Biochemist: The target is a DUF4357 domain-containing protein from Neobacillus, possibly just one domain of it: MDNIFYAVSLNGVSGSGYPKHNGFLVVKGSKFSQEITLSISNGIAELRKKLIESNILVKEENYLVLTQDYLFTSASTASSLLFGRSSNGLKEWKLSNGKTLKEVLGKN

The starting design is a 70-residue minibinder: MSLLEKFKKLYELAKKGELTKEELEEYRILVQEVEMNPDDSEEMKEIRDLIPRIAAAILDARMKAAAANN

Predicted starting complex, target first:
């Protein structure tokens, strides 16, 4: 039984993490999108900028790479930063068996 | 105080670097409540934009405090 959630995209963005302390912890080495879309909120864009400035996200050739385990305040913030677009983390984060974070949290 | 007003207050404190440990914990709890809420009202959309803004402000304040102490 797997406690780690995954979010991946066809262009190679990939992250893993789990809910922790009323937030969502993303594991060091996760690959975040370097590109952002017009749908991204100003708040997400601002947070992305600060994470890069603090070297928590570091620009590599094809991705921003997470340099430490990092506790995001919500699953949706984490997935939106990961994909570089507005997203619903409850639906985007999935166990290896395909079960969404929403299904796991909602059963409690 | 409304949920939006609570988040606006937290944002102002975060920008000043004045969040206490207790207020940071309140922020985390409120964020979880928002995440589980299916409501898509204009008020809720505004709250959802404030959440990452507050996170950015907290990180910014930590960076400024570290620089000031050097």
């Amino acid at each position: 039984m797997d406690n780690i959630f995954y979010a991946v995209s066809l262009n190679g963005v990939s992250g893993s993490g789990y809910p922790k302390h009323n937030g969502f912890l993303v594991v060091k080495g996760s690959k975040f999108s370097q590109e952002i879309t017009l749908s991204i909120s100003n708040g997400i864009a601002e947070l992305r900028k600060k994470l890069i400035e603090s070297n928590i996200l570091v620009k590599e050739e094809n991705y921003l790479v997470l340099t430490q385990d990092y506790l995001f305040t919500s699953a949706s913030t984490a997935s939106s930063l990961l994909f570089g677009r507005s997203s619903n983390g409850l639906k985007e984060w999935k166990l290896s068996n395909g079960k969404t974070l929403k299904e796991v949290l909602g059963k409690n | 105080m409304s949920l939006l007003e609570k988040f606006k207050k937290l944002y102002e404190l975060a920008k000043k670097g004045e969040l206490t440990k207790e207020e940071l914990e309140e922020y985390r709890i409120l964020v979880q409540e928002v995440e589980m809420n299916p409501d898509d009202s204009e008020e809720m959309k505004e709250i959802r934009d404030l959440i990452p803004r507050i996170a950015a402000a907290i990180l910014d304040a930590r960076m400024k405090a570290a620089a000031a102490n050097n």

How does it sit?

Structural biologist: The structures and binding effects here all come from computation, with nothing measured. The binder's second helix meets target His21, Asn22, Thr73, Ser74, Ser76, Leu90 and Leu105. Its third lies along the target helix bearing Gly43, Leu47 and Leu51, forming salt bridges to Glu46 and Lys50. This design is the current lead, and each candidate is made from the lead of the moment.

Biochemist: Is p.Val31Thr with p.Glu35Tyr predicted to be a stronger binder or a weaker one?

Structural biologist: Much weaker, with no reliable placement on the target. Binder Val31 rests against target Thr73 and Ser74, while binder Glu35 hydrogen-bonds to target Ser76 and touches Leu90. Added polarity at 31 or a bulky ring at 35 could be responsible.

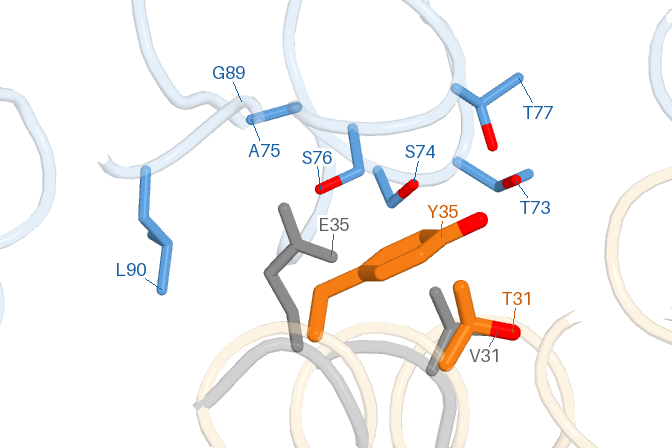
Binder p.Val31Thr and p.Glu35Tyr laid onto the earlier pose near target Thr73, Ser74, Ser76 and Leu90, with old side chains gray, new ones orange and target residues blue. In every panel, a dashed line is a polar contact in that particular model; a bond that most other predictions lack is treated as absent in the text.

Biochemist: Would you expect p.Val31Asn to destabilise the complex?

Structural biologist: Yes, it is likely destabilised. Asparagine only grazes target Thr73 and loses Ser74. Valine's compact, nonpolar branch probably fits that surface better than an amide does.

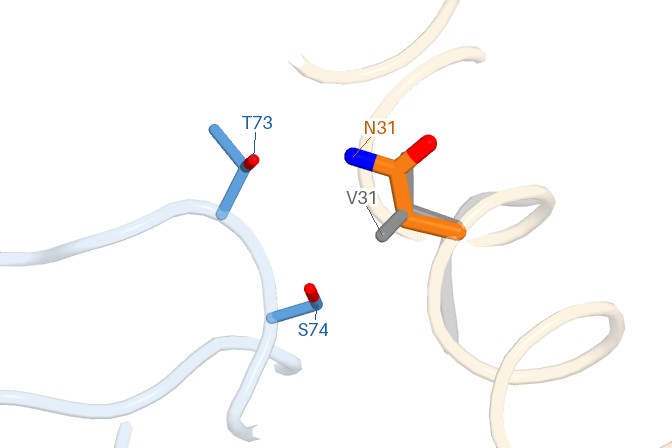
Binder p.Val31Asn beside target Thr73 and Ser74.

Biochemist: Is p.Glu35His something I'd regret ordering, binding-wise?

Structural biologist: Probably; predicted binding gets far worse, and the binder's position becomes uncertain. Glutamate hydrogen-bonds to both the side chain and backbone of target Ser76, an arrangement a histidine ring seems unable to copy.

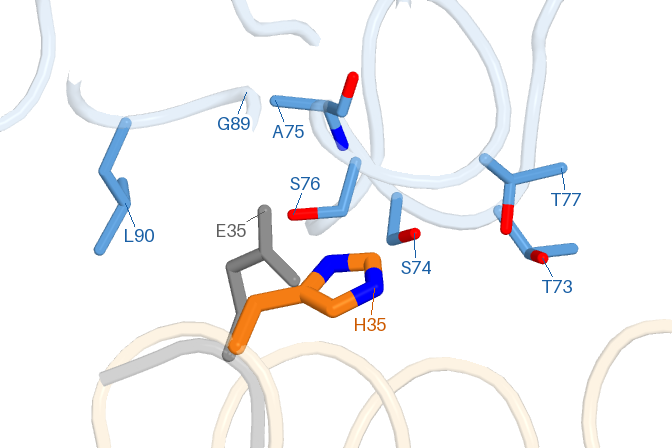
Binder p.Glu35His laid onto the earlier pose near target Ser76 and Leu90.

Biochemist: Say whether p.Pro52Tyr with p.Asp60Glu raises predicted binding.

Structural biologist: It lowers it sharply, leaving no trustworthy arrangement. Binder Pro52 nestles against target Gly43 and Ile44, and binder Asp60 pairs with target Lys50. Glycine lets helices approach closely, so tyrosine may not fit, but this candidate cannot separate the mutations.

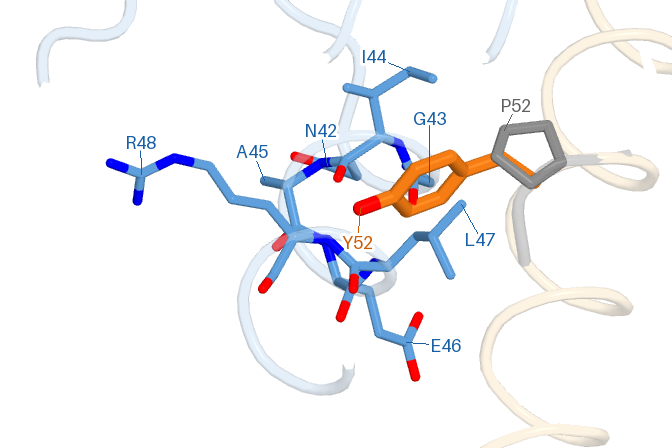
Binder p.Pro52Tyr laid onto the earlier pose near target Gly43 and Ile44.

Biochemist: With p.Arg53Gln and p.Leu59Ala, does the binder still hold on as well?

Structural biologist: No, far less well in the prediction, and how it docks is unclear. Glutamine lacks the charge for binder Arg53's salt bridge to target Glu46. Alanine lacks binder Leu59's reach toward target Lys50, Leu51 and Ile56. Either loss could matter.

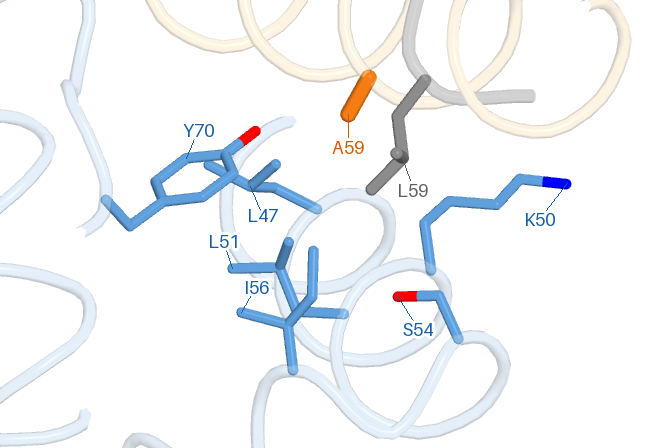
Binder p.Leu59Ala near target Lys50, Leu51 and Ile56.

Biochemist: Which better describes p.Ala56Phe, a stronger binder than the current lead or a weaker one?

Structural biologist: A far weaker one, as modelled, with no dependable docking. Binder Ala56 tucks against target Glu46 and Leu47. Where a methyl group already makes contact, a phenyl ring probably forces the helices apart.

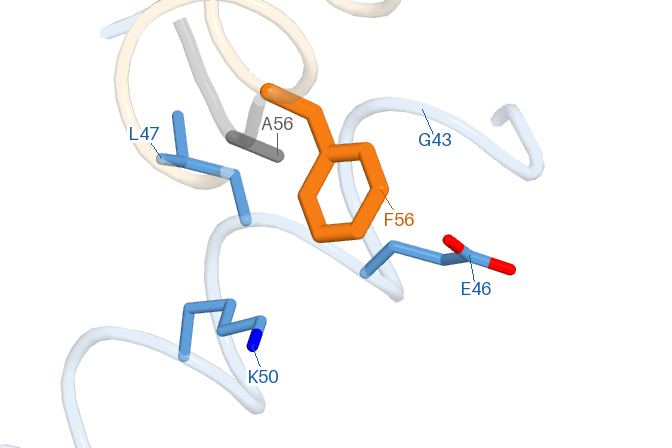
Binder p.Ala56Phe beside target Glu46 and Leu47.

Biochemist: Would you expect p.Leu59Met to destabilise the complex?

Structural biologist: Yes, it is likely much less stable. Methionine keeps target Lys50 and Leu51 but loses Ile56. Elsewhere, binder Val31 loses target Thr73 and binder Met63 loses target Glu53, although binder Asp49 gains a hydrogen bond to target Asn42's backbone. Leucine's branched shape may seat the whole binder better.

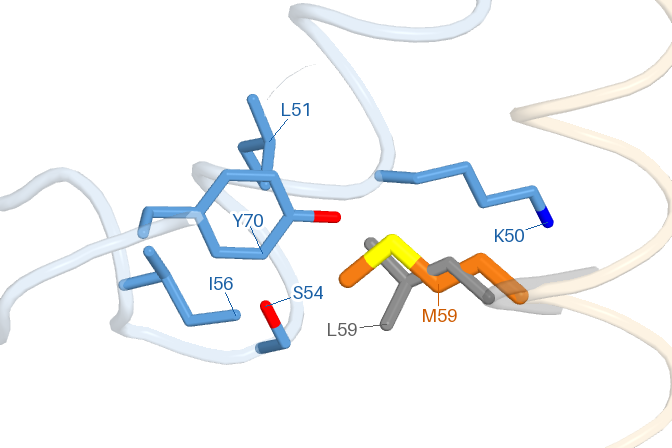
Binder p.Leu59Met near target Lys50, Leu51 and Ile56.

Biochemist: Would I regret ordering p.Ile29Leu with p.Glu35Phe?

Structural biologist: Probably; predicted binding falls steeply, and no convincing complex emerges. Binder Ile29 only brushes target Asn22, whereas phenylalanine at 35 cannot supply glutamate's hydrogen bonds to target Ser76. I suspect the latter, though neither mutation is isolated.

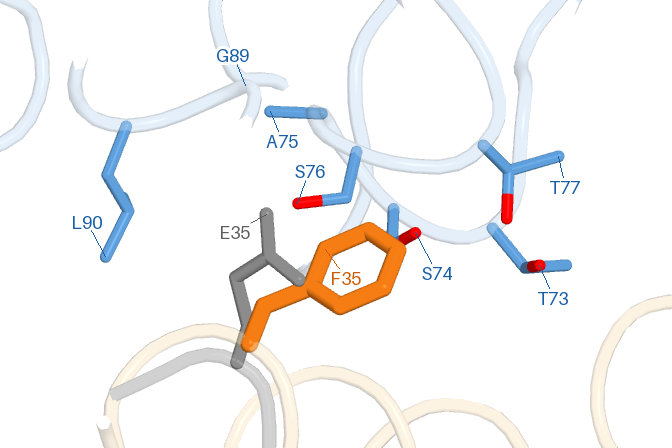
Binder p.Glu35Phe laid onto the earlier pose near target Ser76 and Leu90.

Biochemist: Say whether p.Arg28Leu with p.Val31Asp raises binding.

Structural biologist: It doesn't; predicted binding drops heavily, and the binder cannot be placed with assurance. Binder Arg28 lies against target His21, which leucine may not reach. Aspartate puts a charge where valine meets target Thr73 and Ser74, which could be costly. The blame can't be divided.

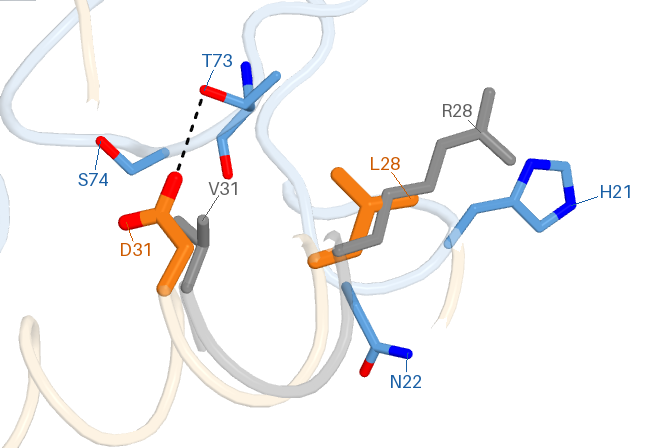
Binder p.Arg28Leu and p.Val31Asp near target His21, Asn22, Thr73 and Ser74.

Biochemist: Does the candidate with p.Arg28Asn and p.Val31Leu hold on as well as the current lead?

Structural biologist: No, its predicted grip is far weaker and its position unresolved. Asparagine shortens the side chain facing target His21, while leucine enlarges the one against target Thr73 and Ser74. Being nonpolar may not suffice at 31, but the other mutation clouds that inference.

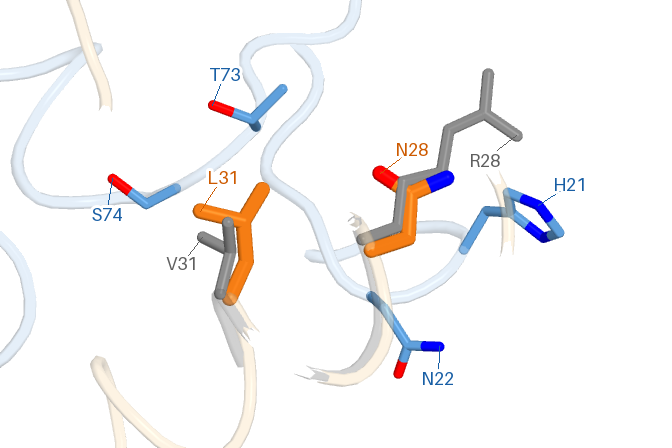
Binder p.Arg28Asn and p.Val31Leu laid onto the earlier pose near target His21, Asn22, Thr73 and Ser74.

Biochemist: Is p.Gln32Tyr a stronger binder or a weaker one?

Structural biologist: Stronger, by prediction, so it becomes the current lead. Both glutamine and tyrosine lie against target Asn22, so the contacts alone don't explain the gain. The ring may offer that loop a broader, more rigid surface.

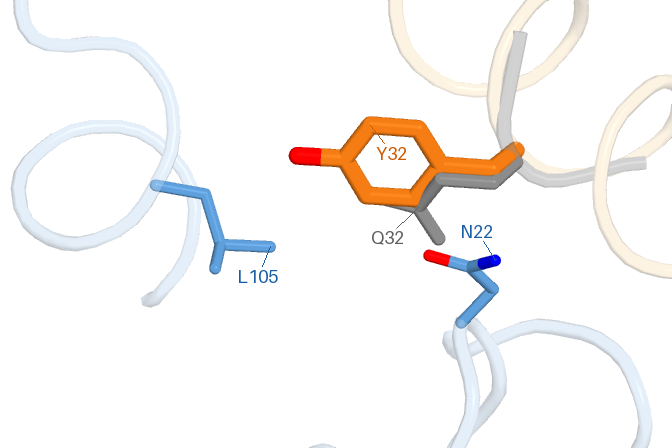
Binder p.Gln32Tyr near target Asn22 and Leu105.

Biochemist: Would you expect p.Glu35Asp to destabilise the complex?

Structural biologist: Yes, it is likely destabilised severely. Aspartate still hydrogen-bonds to target Ser76 and touches Leu90, but the bond to Ser76's backbone disappears. The charge is unchanged, so glutamate's extra methylene seems to provide essential reach.

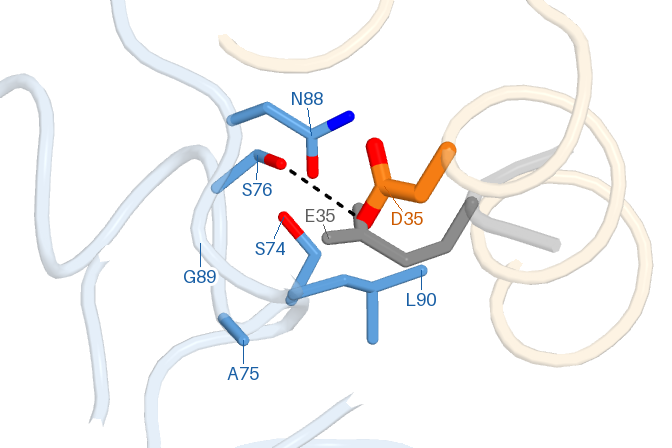
Binder p.Glu35Asp near target Ser76 and Leu90.

Biochemist: Is p.Asp60Glu alone something I'd regret ordering?

Structural biologist: Not really; predicted binding is about the same, and the current lead keeps aspartate. The salt bridge to target Lys50 survives, although glutamate comes near the like charge of target Glu53. That tolerance points to p.Pro52Tyr as the likelier problem in the earlier pair.

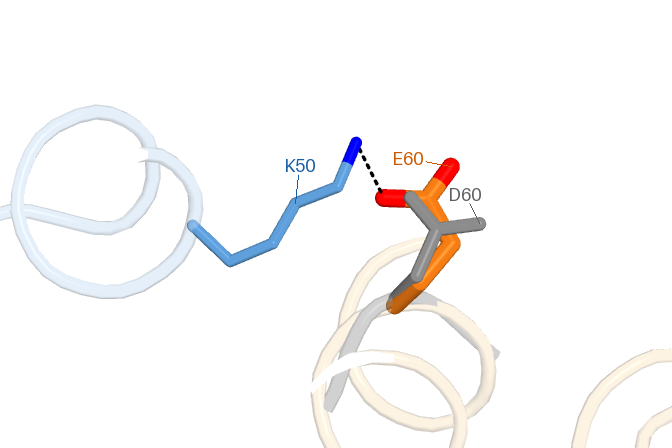
Binder p.Asp60Glu beside target Lys50.

Biochemist: Say whether p.Met36Gln raises binding.

Structural biologist: It doesn't; predicted binding is essentially flat, so methionine stays. Binder Met36 leans on target Leu90 and Leu105, while glutamine merely skims Leu90. That hydrophobic contact apparently contributes little.

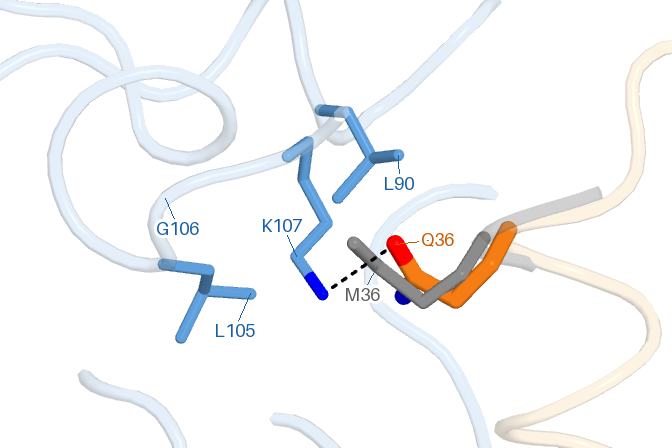
Binder p.Met36Gln near target Leu90 and Leu105.

Biochemist: With p.Ile29Arg and p.Ile51Val, does the binder still hold on as well?

Structural biologist: Yes, and even better in the prediction, so both join the current lead. Binder position 29 grazes target Asn22 before and after. Binder Val51 brushes target Thr73 and Thr77, as isoleucine does, and now Ser74 too. These faint contacts don't explain the gain, and neither mutation can be credited alone.

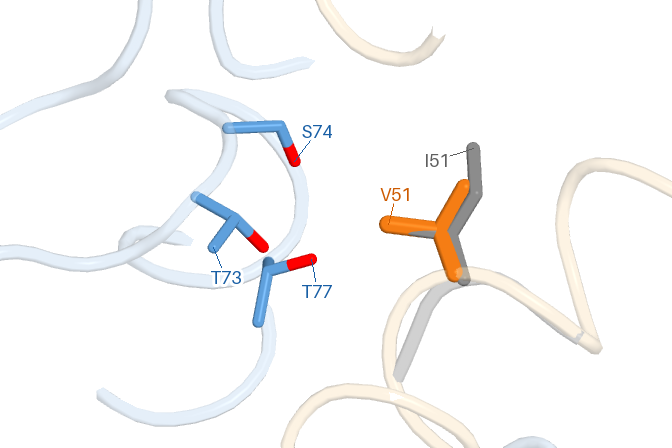
Binder p.Ile51Val near target Thr73, Ser74 and Thr77.

Biochemist: Is p.Asp49His with p.Arg53Asp a stronger binder or a weaker one?

Structural biologist: Far weaker, as computed, without a credible bound position. In the current lead, binder Asp49 hydrogen-bonds to target Ser41 and the Gly43 backbone, and binder Arg53 pairs with target Glu46. Histidine may disrupt those bonds, and aspartate at 53 would set acid against acid. Either or both could be responsible.

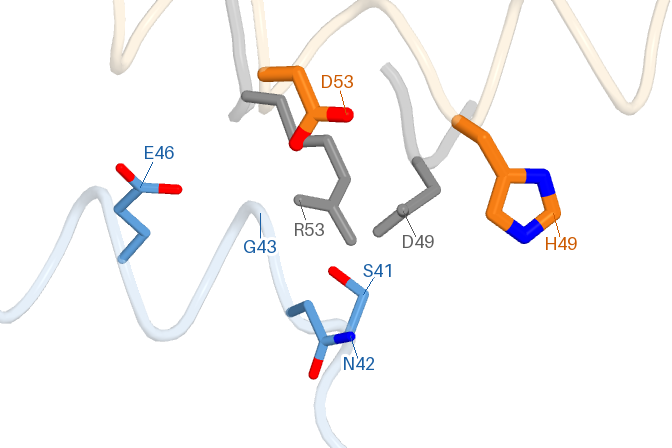
Binder p.Asp49His and p.Arg53Asp near target Ser41, Gly43 and Glu46.

Biochemist: Would you expect p.Arg28Phe to destabilise the complex?

Structural biologist: No, it is likely stabilised, and this becomes the current lead. By now binder Arg28 only skims target His21 and Asn22. Phenylalanine settles against target Asn22, Gly23, Leu71 and Thr73, and binder Val51 gains firmer contact with Thr73. The flat ring probably covers a patch that arginine leaves unused.

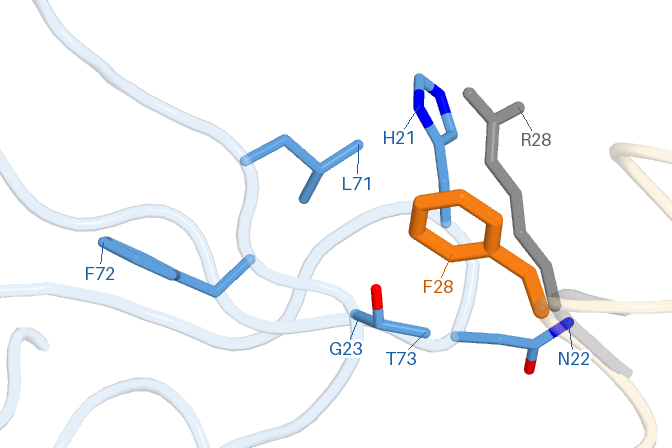
Binder p.Arg28Phe near target Asn22, Gly23, Leu71 and Thr73.

Biochemist: Which design comes out best overall?

Structural biologist: That one, carrying p.Arg28Phe, p.Ile29Arg, p.Gln32Tyr and p.Ile51Val. It is predicted to bind far better than the start, with a confidently modelled interface.

Its sequence is: MSLLEKFKKLYELAKKGELTKEELEEYFRLVYEVEMNPDDSEEMKEIRDLVPRIAAAILDARMKAAAANN

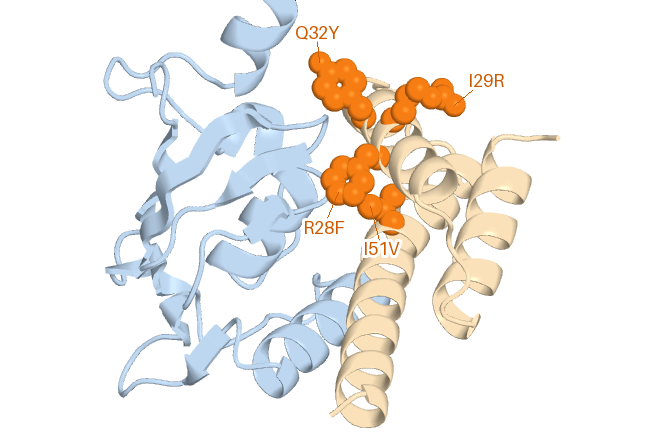
The whole final complex, with the target pale blue, the binder pale orange and side chains that differ from the start as orange spheres.

Biochemist: So what does this target want from a binder?

Structural biologist: On the binder's second helix, the predictions favor Glu35, long enough to hydrogen-bond to both the side chain and backbone of target Ser76. They favor compact Val31 against target Thr73, which binder Tyr27 also hydrogen-bonds to. Aromatic rings suit the target's Asn22 region, with binder Tyr32 against that residue and Phe28 extending to target Gly23 and Leu71.

On the third helix, they favor small Ala56, and probably Pro52, close against the target helix, plus branched Leu59 reaching target Leu51 and Ile56. Binder Asp49 near target Ser41 and Arg53 opposite target Glu46 look worth keeping, though the evidence comes only from paired mutations, as it does for Arg29 and Val51. There is latitude at binder position 60, where either acid pairs with target Lys50, and at 36, which tolerates glutamine.

They argue against shortening Glu35 or replacing it with a ring, making position 31 polar, swapping Leu59 even for methionine, or adding bulk where the helices meet closely.